Target, an acylphosphatase-like domain from an insect (Neoptera): MGVRELQLTSPLVSVEFEVFGYFEGAYFKRYCKEECNKLGVGGWVKTSARGTIIGKLEGPRTRVDQMISWLSYCGSPGSQIDQCRLYNHEYLRRPEFRSFSIRF

Starting nanobody: QVQLQESGGGLVQAGGSLRLSCAASGSISSNNLMGWYRQAPGKEREFVAAIWSSGSAYYADSVKGRFTISRDNAKNTVYLQMNSLKPEDTAVYYCAVQLFDYSSDRYWGQGTQVTVSS

Structure prediction before any mutation:
Amino acid sequence: MGVRELQLTSPLVSVEFEVFGYFEGAYFKRYCKEECNKLGVGGWVKTSARGTIIGKLEGPRTRVDQMISWLSYCGSPGSQIDQCRLYNHEYLRRPEFRSFSIRF
Amino acid sequence: QVQLQESGGGLVQAGGSLRLSCAASGSISSNNLMGWYRQAPGKEREFVAAIWSSGSAYYADSVKGRFTISRDNAKNTVYLQMNSLKPEDTAVYYCAVQLFDYSSDRYWGQGTQVTVSS
């Protein structure tokens, strides 16, 4: 049940997200990057002008779904997550990101 | 909307097991994420586990290997099998569902008490 098996059965996807909540002092973007690195999910995250957390995830569907679960329910210590919205879900033939980054 | 009803809580000795259930009724899109949170007295609500309608599951580190989340899509019901229970698992356990349709709404149940005695 190794990484090869997941790659054979899990298509490459991308999705954009917006997370609503309270994130002051919770280092949400740093924890988000760390979780994406753990899962092998590429993309980016930033704080929007209205104070929400926005970004894009790219990776095998199973890993992206795990990251969405983190964004929706878990988050960083001290964060409060009220809602997670997803949009522009796409299937990709090739990866577009080599890593996950925080944007400012 | 969506109404959530938890059941299966109770008093259990350390090392024991409980199975929680949460039945969802109302307008639920096919693509949804159901999960469990818990809140101990004087603490913030913390994430426990979540499961997609596809069956893909995600767990908090504190419960990995001890708790198993599952669901029955025909009944719109999520289950939490809690094994090797510890006193620190004592909390009110809340069910939630996150929809990923036009509303992207999140709904909460009223909670069920789990008490683990030493």

The site spans a helical surface of the target and a neighbouring strand, Ile81 to Leu86. The target's Tyr73 sits among the nanobody's Leu33, Tyr37, Phe47, Ala50, Gln98 and Arg106, while CDR2 lies along the helices and CDR3 reaches the strand. Numbering is sequential along each chain, and all substitutions are in the nanobody. Every structure and effect on binding here comes from computation, not experiment.

Problem: In CDR3, Tyr102 has no steady target contact, and Ser103 hydrogen bonds through its backbone to the target's Gln83. What do Tyr102Gly and Ser103Asn do together?

Solution: The pair is predicted to be beneficial and becomes the running best. Gly102 makes no steady contact and Asn103 keeps the same bond, so their contacts do not explain the gain.

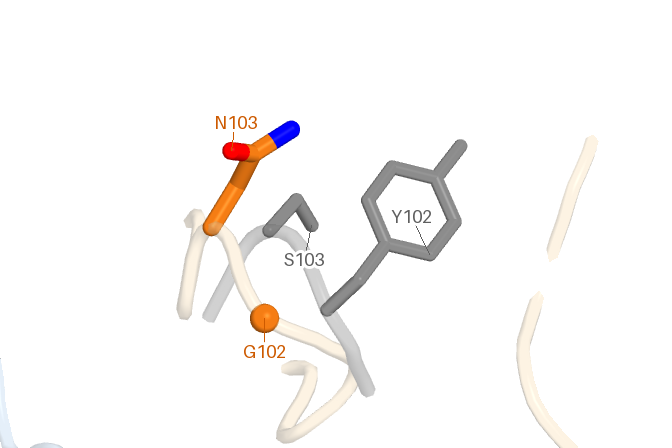
Tyr102Gly and Ser103Asn, with old side chains gray and new ones orange; target residues, blue in these close-ups, are too distant to be drawn here. Only one of the repeated predictions is pictured each time, with dashes for its possible hydrogen bonds; the text follows the consensus of the predictions, so the two can differ.

Problem: Tyr58 in CDR2 hydrogen bonds to the target's Glu35 and rests against its Gln66, Ser69 and Trp70. Ser104 in CDR3 bonds to the backbone of the target's Cys84. How do Tyr58Phe and Ser104Gly fare?

Solution: This variant scores below the running best and is set aside. It has no reliable modelled pose. Both substitutions remove a hydroxyl, and their effects cannot be separated here.

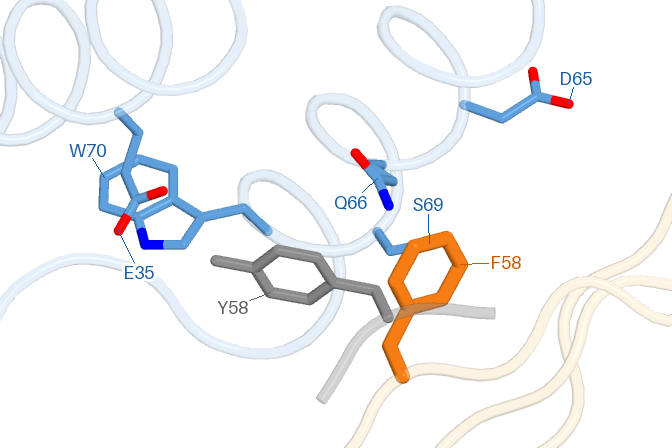
Tyr58Phe with the target's Glu35, Gln66, Ser69 and Trp70.

Problem: Trp52 in CDR2 lies against the target's Asp65 and Ile68, hydrogen bonding to its Ser69 and the Asp65 backbone. What if Trp52Leu accompanies Ser104Gly, at the serine bonded to the target's Cys84?

Solution: The result is a far poorer predicted binder, with an uncertain pose. Leucine lacks tryptophan's broad ring and NH donor, a plausible cost, though two positions have changed.

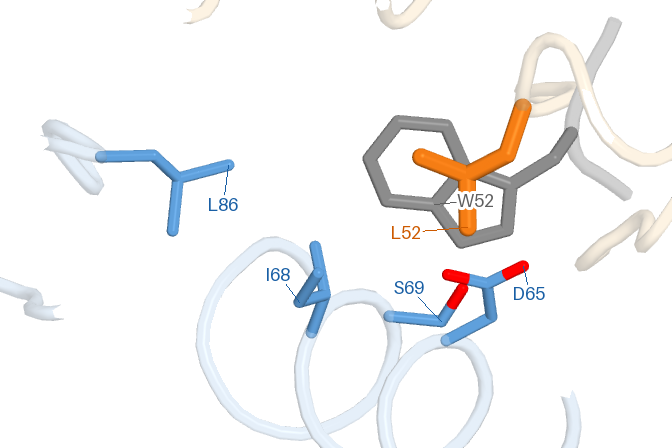
Trp52Leu with the target's Asp65, Ile68 and Ser69.

Problem: Arg106 in CDR3 hydrogen bonds to the backbone of the target's Ser72 and Ile81 and leans on its Tyr73. What does Arg106Met do?

Solution: It is predicted to be strongly deleterious, leaving no dependable pose. Methionine is long and flexible but has no charged, hydrogen-donating tip, which the target's backbone carbonyls probably favor.

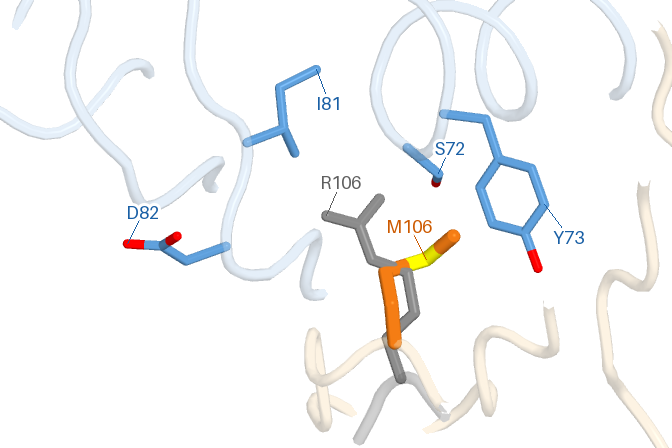
Arg106Met overlaid on the earlier pose, near the target's Ser72, Tyr73 and Ile81.

Problem: Phe100 in CDR3 sits against the target's Ile68 and Leu86, and Tyr58 bonds to its Glu35. What follows from Phe100Leu with Tyr58Phe?

Solution: The variant scores far below the running best, and its placement is unresolved. Shrinking a hydrophobic contact and removing a hydrogen bond could each contribute.

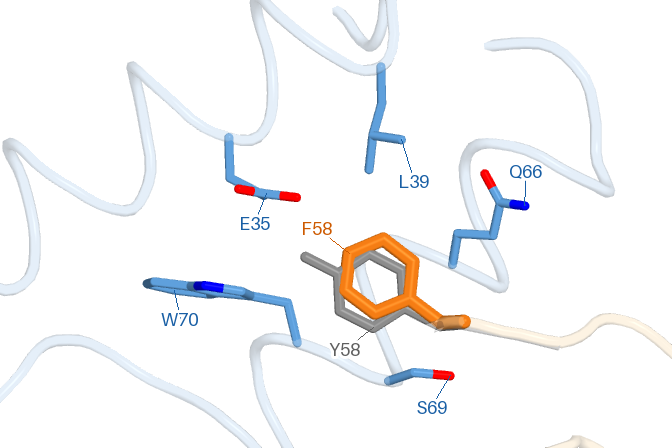
Tyr58Phe overlaid on the earlier pose, near the target's Glu35, Ser69 and Trp70.

Problem: Gln98 in CDR3 touches the target's Tyr73 and bonds to it through its own backbone, while Trp52 covers the target's Asp65 and Ile68. How do Gln98Leu and Trp52Leu perform?

Solution: Predicted binding falls sharply, and no clear pose emerges. A second setback involving Leu52 casts suspicion on losing the tryptophan, but leaves the effect of Leu98 unknown.

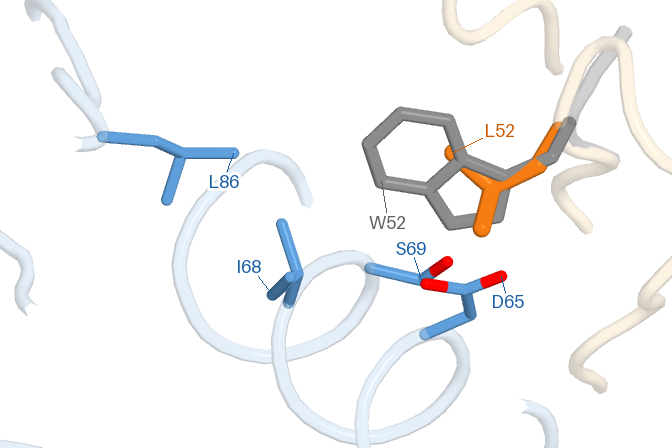
Trp52Leu overlaid on the earlier pose, beside the target's Asp65, Ile68 and Ser69.

Problem: What about Arg106Val, replacing the side chain that reaches the backbone of the target's Ser72 and Ile81?

Solution: This is a much poorer predicted binder, without a trustworthy pose. Short, nonpolar valine presumably offers neither the reach nor the donors for those bonds.

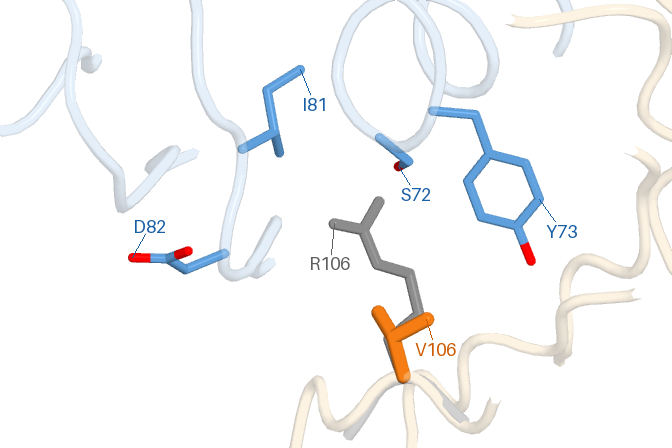
Arg106Val overlaid on the earlier pose, with the target's Ser72, Tyr73 and Ile81.

Problem: Arg106 also lies against the target's Tyr73, and Ser104 bonds to the backbone of its Cys84. What do Arg106Phe and Ser104Ala produce?

Solution: Together they are predicted to be highly deleterious, and the pose is uncertain. A phenyl ring could in principle stack on tyrosine, but it cannot donate arginine's hydrogen bonds. The share due to Ala104 is unknown.

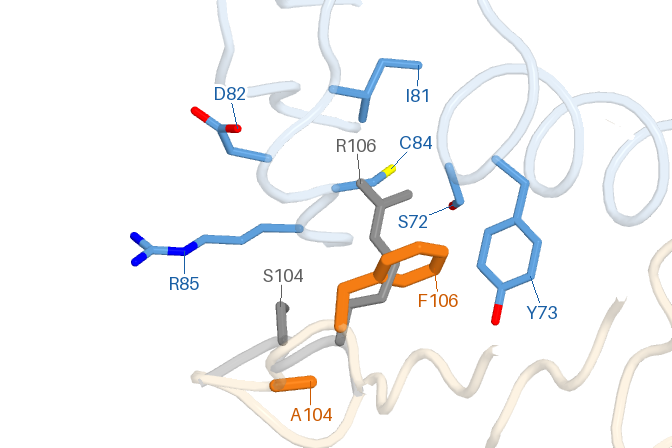
Arg106Phe and Ser104Ala overlaid on the earlier pose, with the target's Ser72, Tyr73 and Cys84.

Problem: Ala50 in CDR2 touches the target's Tyr73, and Phe100 meets its Ile68 and Leu86. What is the effect of Ala50Val with Phe100Gly?

Solution: The pair scores well below the running best and cannot be placed reliably. Valine may crowd the target's tyrosine, while glycine gives up a whole hydrophobic side chain. Either could be responsible.

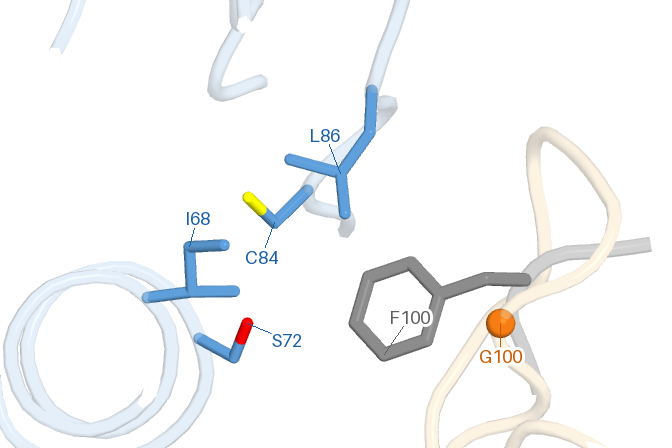
Phe100Gly overlaid on the earlier pose, near the target's Ile68 and Leu86.

Problem: Trp52 both packs and hydrogen bonds along the target's helix at Asp65, Ile68 and Ser69. How does Trp52Asn fare alone?

Solution: It is predicted to be severely deleterious, with no settled pose. Asparagine can donate hydrogen bonds but covers little surface, suggesting that the large ring matters.

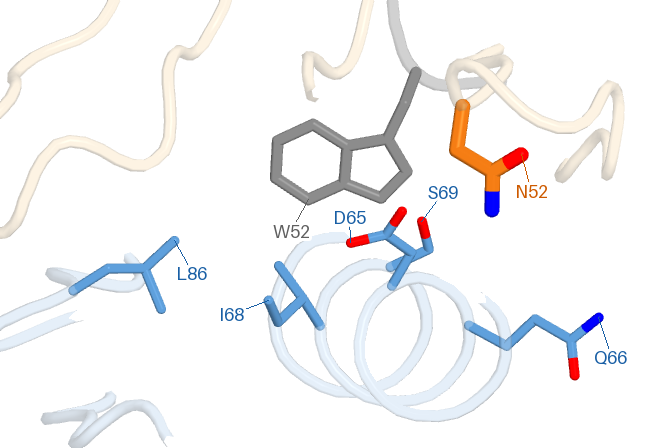
Trp52Asn beside the target's Asp65, Ile68 and Ser69.

Problem: Met34 in CDR1 only grazes the target's Tyr73. What does Met34Ile change?

Solution: The variant is a better predicted binder and becomes the running best. Ile34 is just as peripheral, but the nanobody's Gln98 gains a hydrogen bond to the backbone of the target's Cys84. The effect is probably indirect, perhaps through packing within the nanobody.

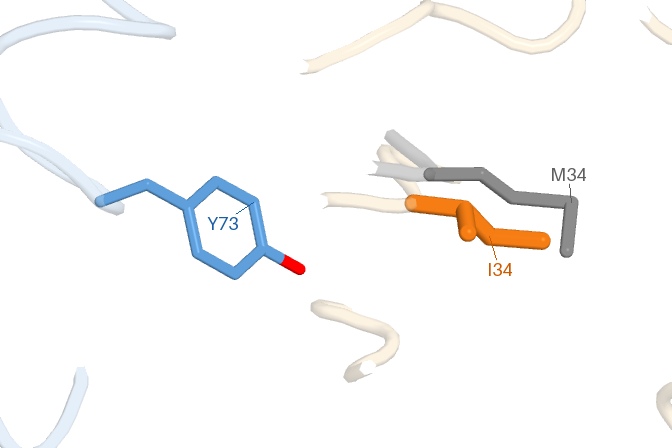
Met34Ile near the target's Tyr73.

Problem: Ser56 in CDR2 brushes the target's Thr62 and Asp65, and Phe100 contacts its Ile68 and Leu86. What happens with Ser56Ile and Phe100Leu?

Solution: This combination scores far below the running best and yields no convincing pose. Phe100Leu has appeared in a large setback before, making it the likelier cause, though it is not isolated here.

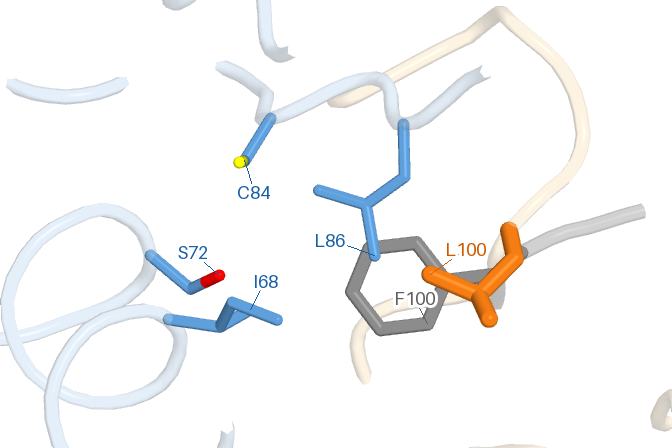
Phe100Leu overlaid on the earlier pose, with the target's Ile68, Cys84 and Leu86.

Problem: What does Phe100Leu do by itself at that contact with the target's Ile68 and Leu86?

Solution: It is enough to make a far poorer predicted binder, again with an unresolved pose. Leucine is also hydrophobic, so this patch seems to need the size or flat shape of the ring.

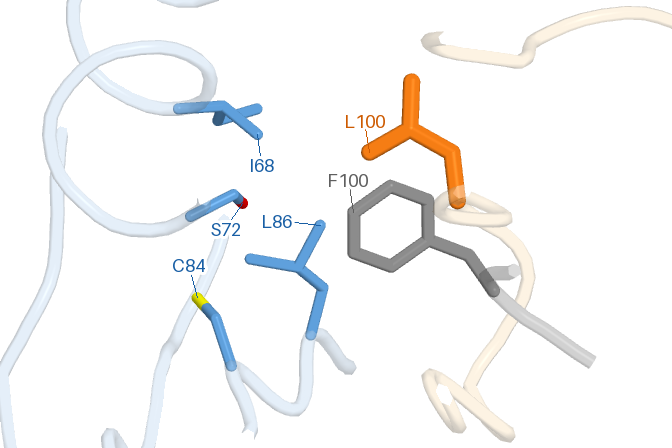
Phe100Leu among the target's Ile68, Ser72, Cys84 and Leu86.

Problem: Ser104 now lies against the target's Gln83 and Arg85, with a backbone hydrogen bond to that glutamine. How does Ser104Gly do alone?

Solution: It is predicted to be beneficial and joins the running best. Gly104 makes only glancing contact, but its neighbours shift. Asn103 moves its backbone bond from the target's Gln83 to Arg85, Gln98 meets the target's Gln83, and Arg106 gains contact with the target's Asp82 while losing its bond to Ile81. Glycine's flexibility may let the loop settle differently. The earlier setbacks containing it therefore point toward Tyr58Phe and Trp52Leu.

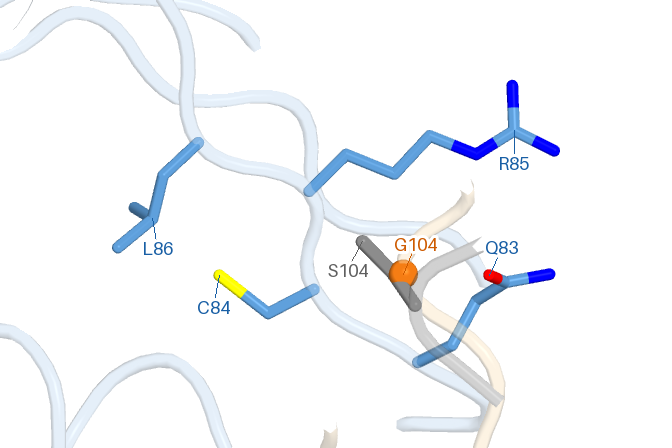
Ser104Gly beside the target's Gln83, Cys84 and Arg85.

Problem: Leu33 in CDR1 touches the target's Ser69 and Tyr73, with a backbone bond to the latter. Phe100 now contacts the target's Ile68, Cys84 and Leu86. What comes of Leu33Thr with Phe100Leu?

Solution: Predicted binding drops steeply, and the pose is unclear. Phe100Leu could account for this by itself, so little is learned about Thr33.

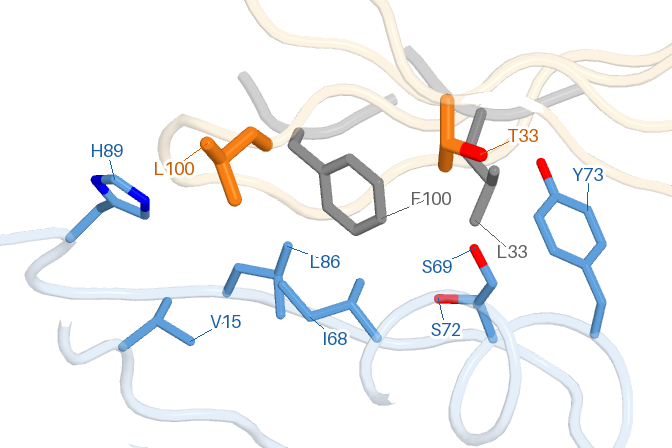
Phe100Leu and Leu33Thr with the target's Ile68, Ser69, Tyr73 and Leu86.

Problem: How does Leu33Thr fare alone, at the position touching the target's Ser69 and Tyr73?

Solution: It scores far below the running best. Thr33 keeps the backbone bond and packing with the target's Tyr73 and adds a hydrogen bond to it, but no longer reaches Ser69. The nanobody's Tyr58 gains packing with the target's Glu35, while Ala96 loses it with the target's Tyr73, and Arg106 with the target's Asp82 and Gln83. An extra hydrogen bond apparently cannot repay the lost packing.

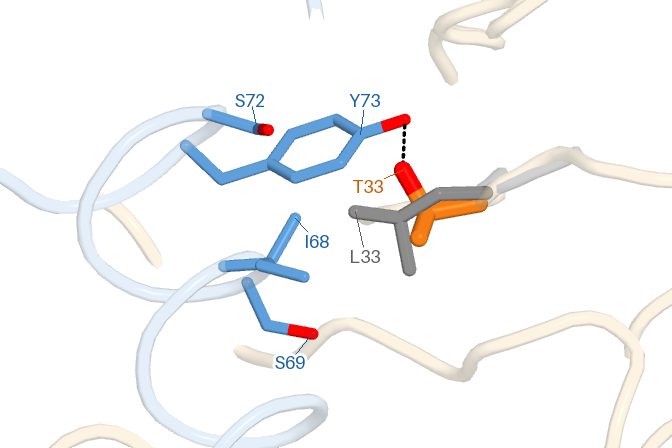
Leu33Thr next to the target's Ser69 and Tyr73.

Problem: Gly35 in CDR1 lightly touches the target's Tyr73, as Asp105 in CDR3 does its Gln83. What do Gly35Phe and Asp105Gln do?

Solution: They are predicted to be strongly deleterious, with no credible pose. A new ring might occupy the space the target's tyrosine needs, although the lost charge at 105 could also matter.

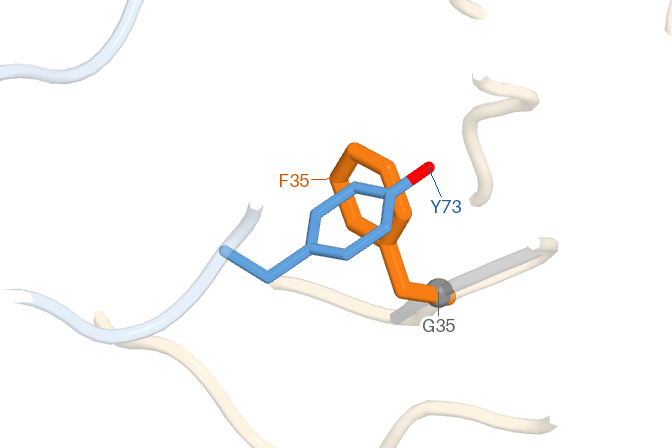
Gly35Phe overlaid on the earlier pose, beside the target's Tyr73.

Problem: Tyr58 bonds to the target's Glu35 and lies on its Gln66, Ser69 and Trp70. What does Tyr58Phe do alone?

Solution: The variant is a poorer predicted binder and is not kept. Phe58 retains only the contact with the target's Ser69. The hydroxyl likely holds the ring in position as well as supplying a bond.

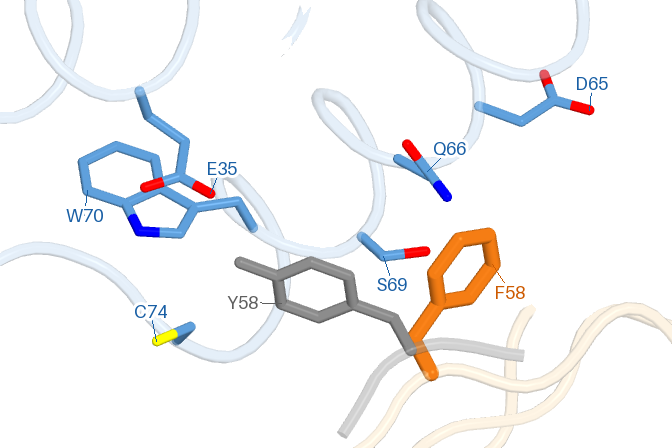
Tyr58Phe with the target's Glu35, Gln66, Ser69 and Trp70.

Problem: Ser56 now has no steady target contact. Arg106 bonds to the backbone of the target's Ser72 and Asp82 and lies against its Tyr73, Asp82 and Gln83. How do Ser56Ile and Arg106Lys fare?

Solution: The pair scores above the running best and is carried forward. Ile56 packs against the target's Thr62 and Asp65, while Lys106 keeps only the Ser72 bond and Tyr73 contact. The nanobody's Ala57 gains a backbone bond to the target's Gln66, and framework Asp61 forms a salt bridge with the target's Lys38, though Gln98 leaves the target's Gln83. Lysine probably succeeds where nonpolar residues did not because it remains a long, positive donor. Neither substitution can claim the gain alone.

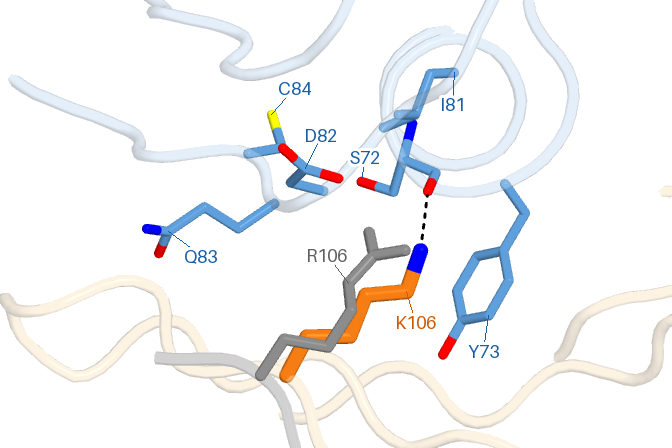
Arg106Lys with the target's Ser72, Tyr73, Asp82 and Gln83.

The overall best carries Met34Ile, Ser56Ile, Tyr102Gly, Ser103Asn, Ser104Gly and Arg106Lys. It is a far better predicted binder than the start, with a confidently modelled interface.

Final nanobody: QVQLQESGGGLVQAGGSLRLSCAASGSISSNNLIGWYRQAPGKEREFVAAIWSSGIAYYADSVKGRFTISRDNAKNTVYLQMNSLKPEDTAVYYCAVQLFDGNGDKYWGQGTQVTVSS

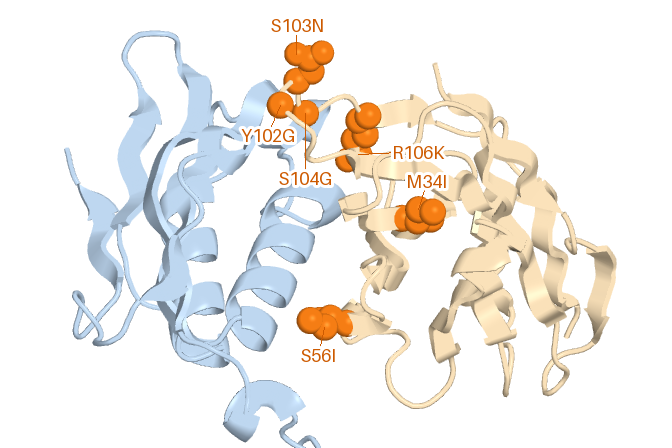
The final complex, with the target pale blue, the nanobody pale orange and side chains that differ from the start as orange spheres.

The predictions favor a binder that encloses the target's Tyr73, with leucine at 33, aromatic framework residues at 37 and 47, and probably small residues at 35 and 50. They also favor three rings around that core: Trp52 along the target's Asp65, Ile68 and Ser69, Tyr58 with its hydroxyl on the target's Glu35, and Phe100 over the target's Ile68, Cys84 and Leu86. Position 106 appears to need a long, positively charged donor for the backbone of the target's Ser72.

The room for predicted improvement lies mostly at the margins: isoleucine at 34, glycine at 104 and, as parts of pairs, Gly102, Asn103 and Ile56. The predictions argue against shrinking the rings at 52 and 100, removing the hydroxyl at 58, putting threonine at 33 or making 106 nonpolar.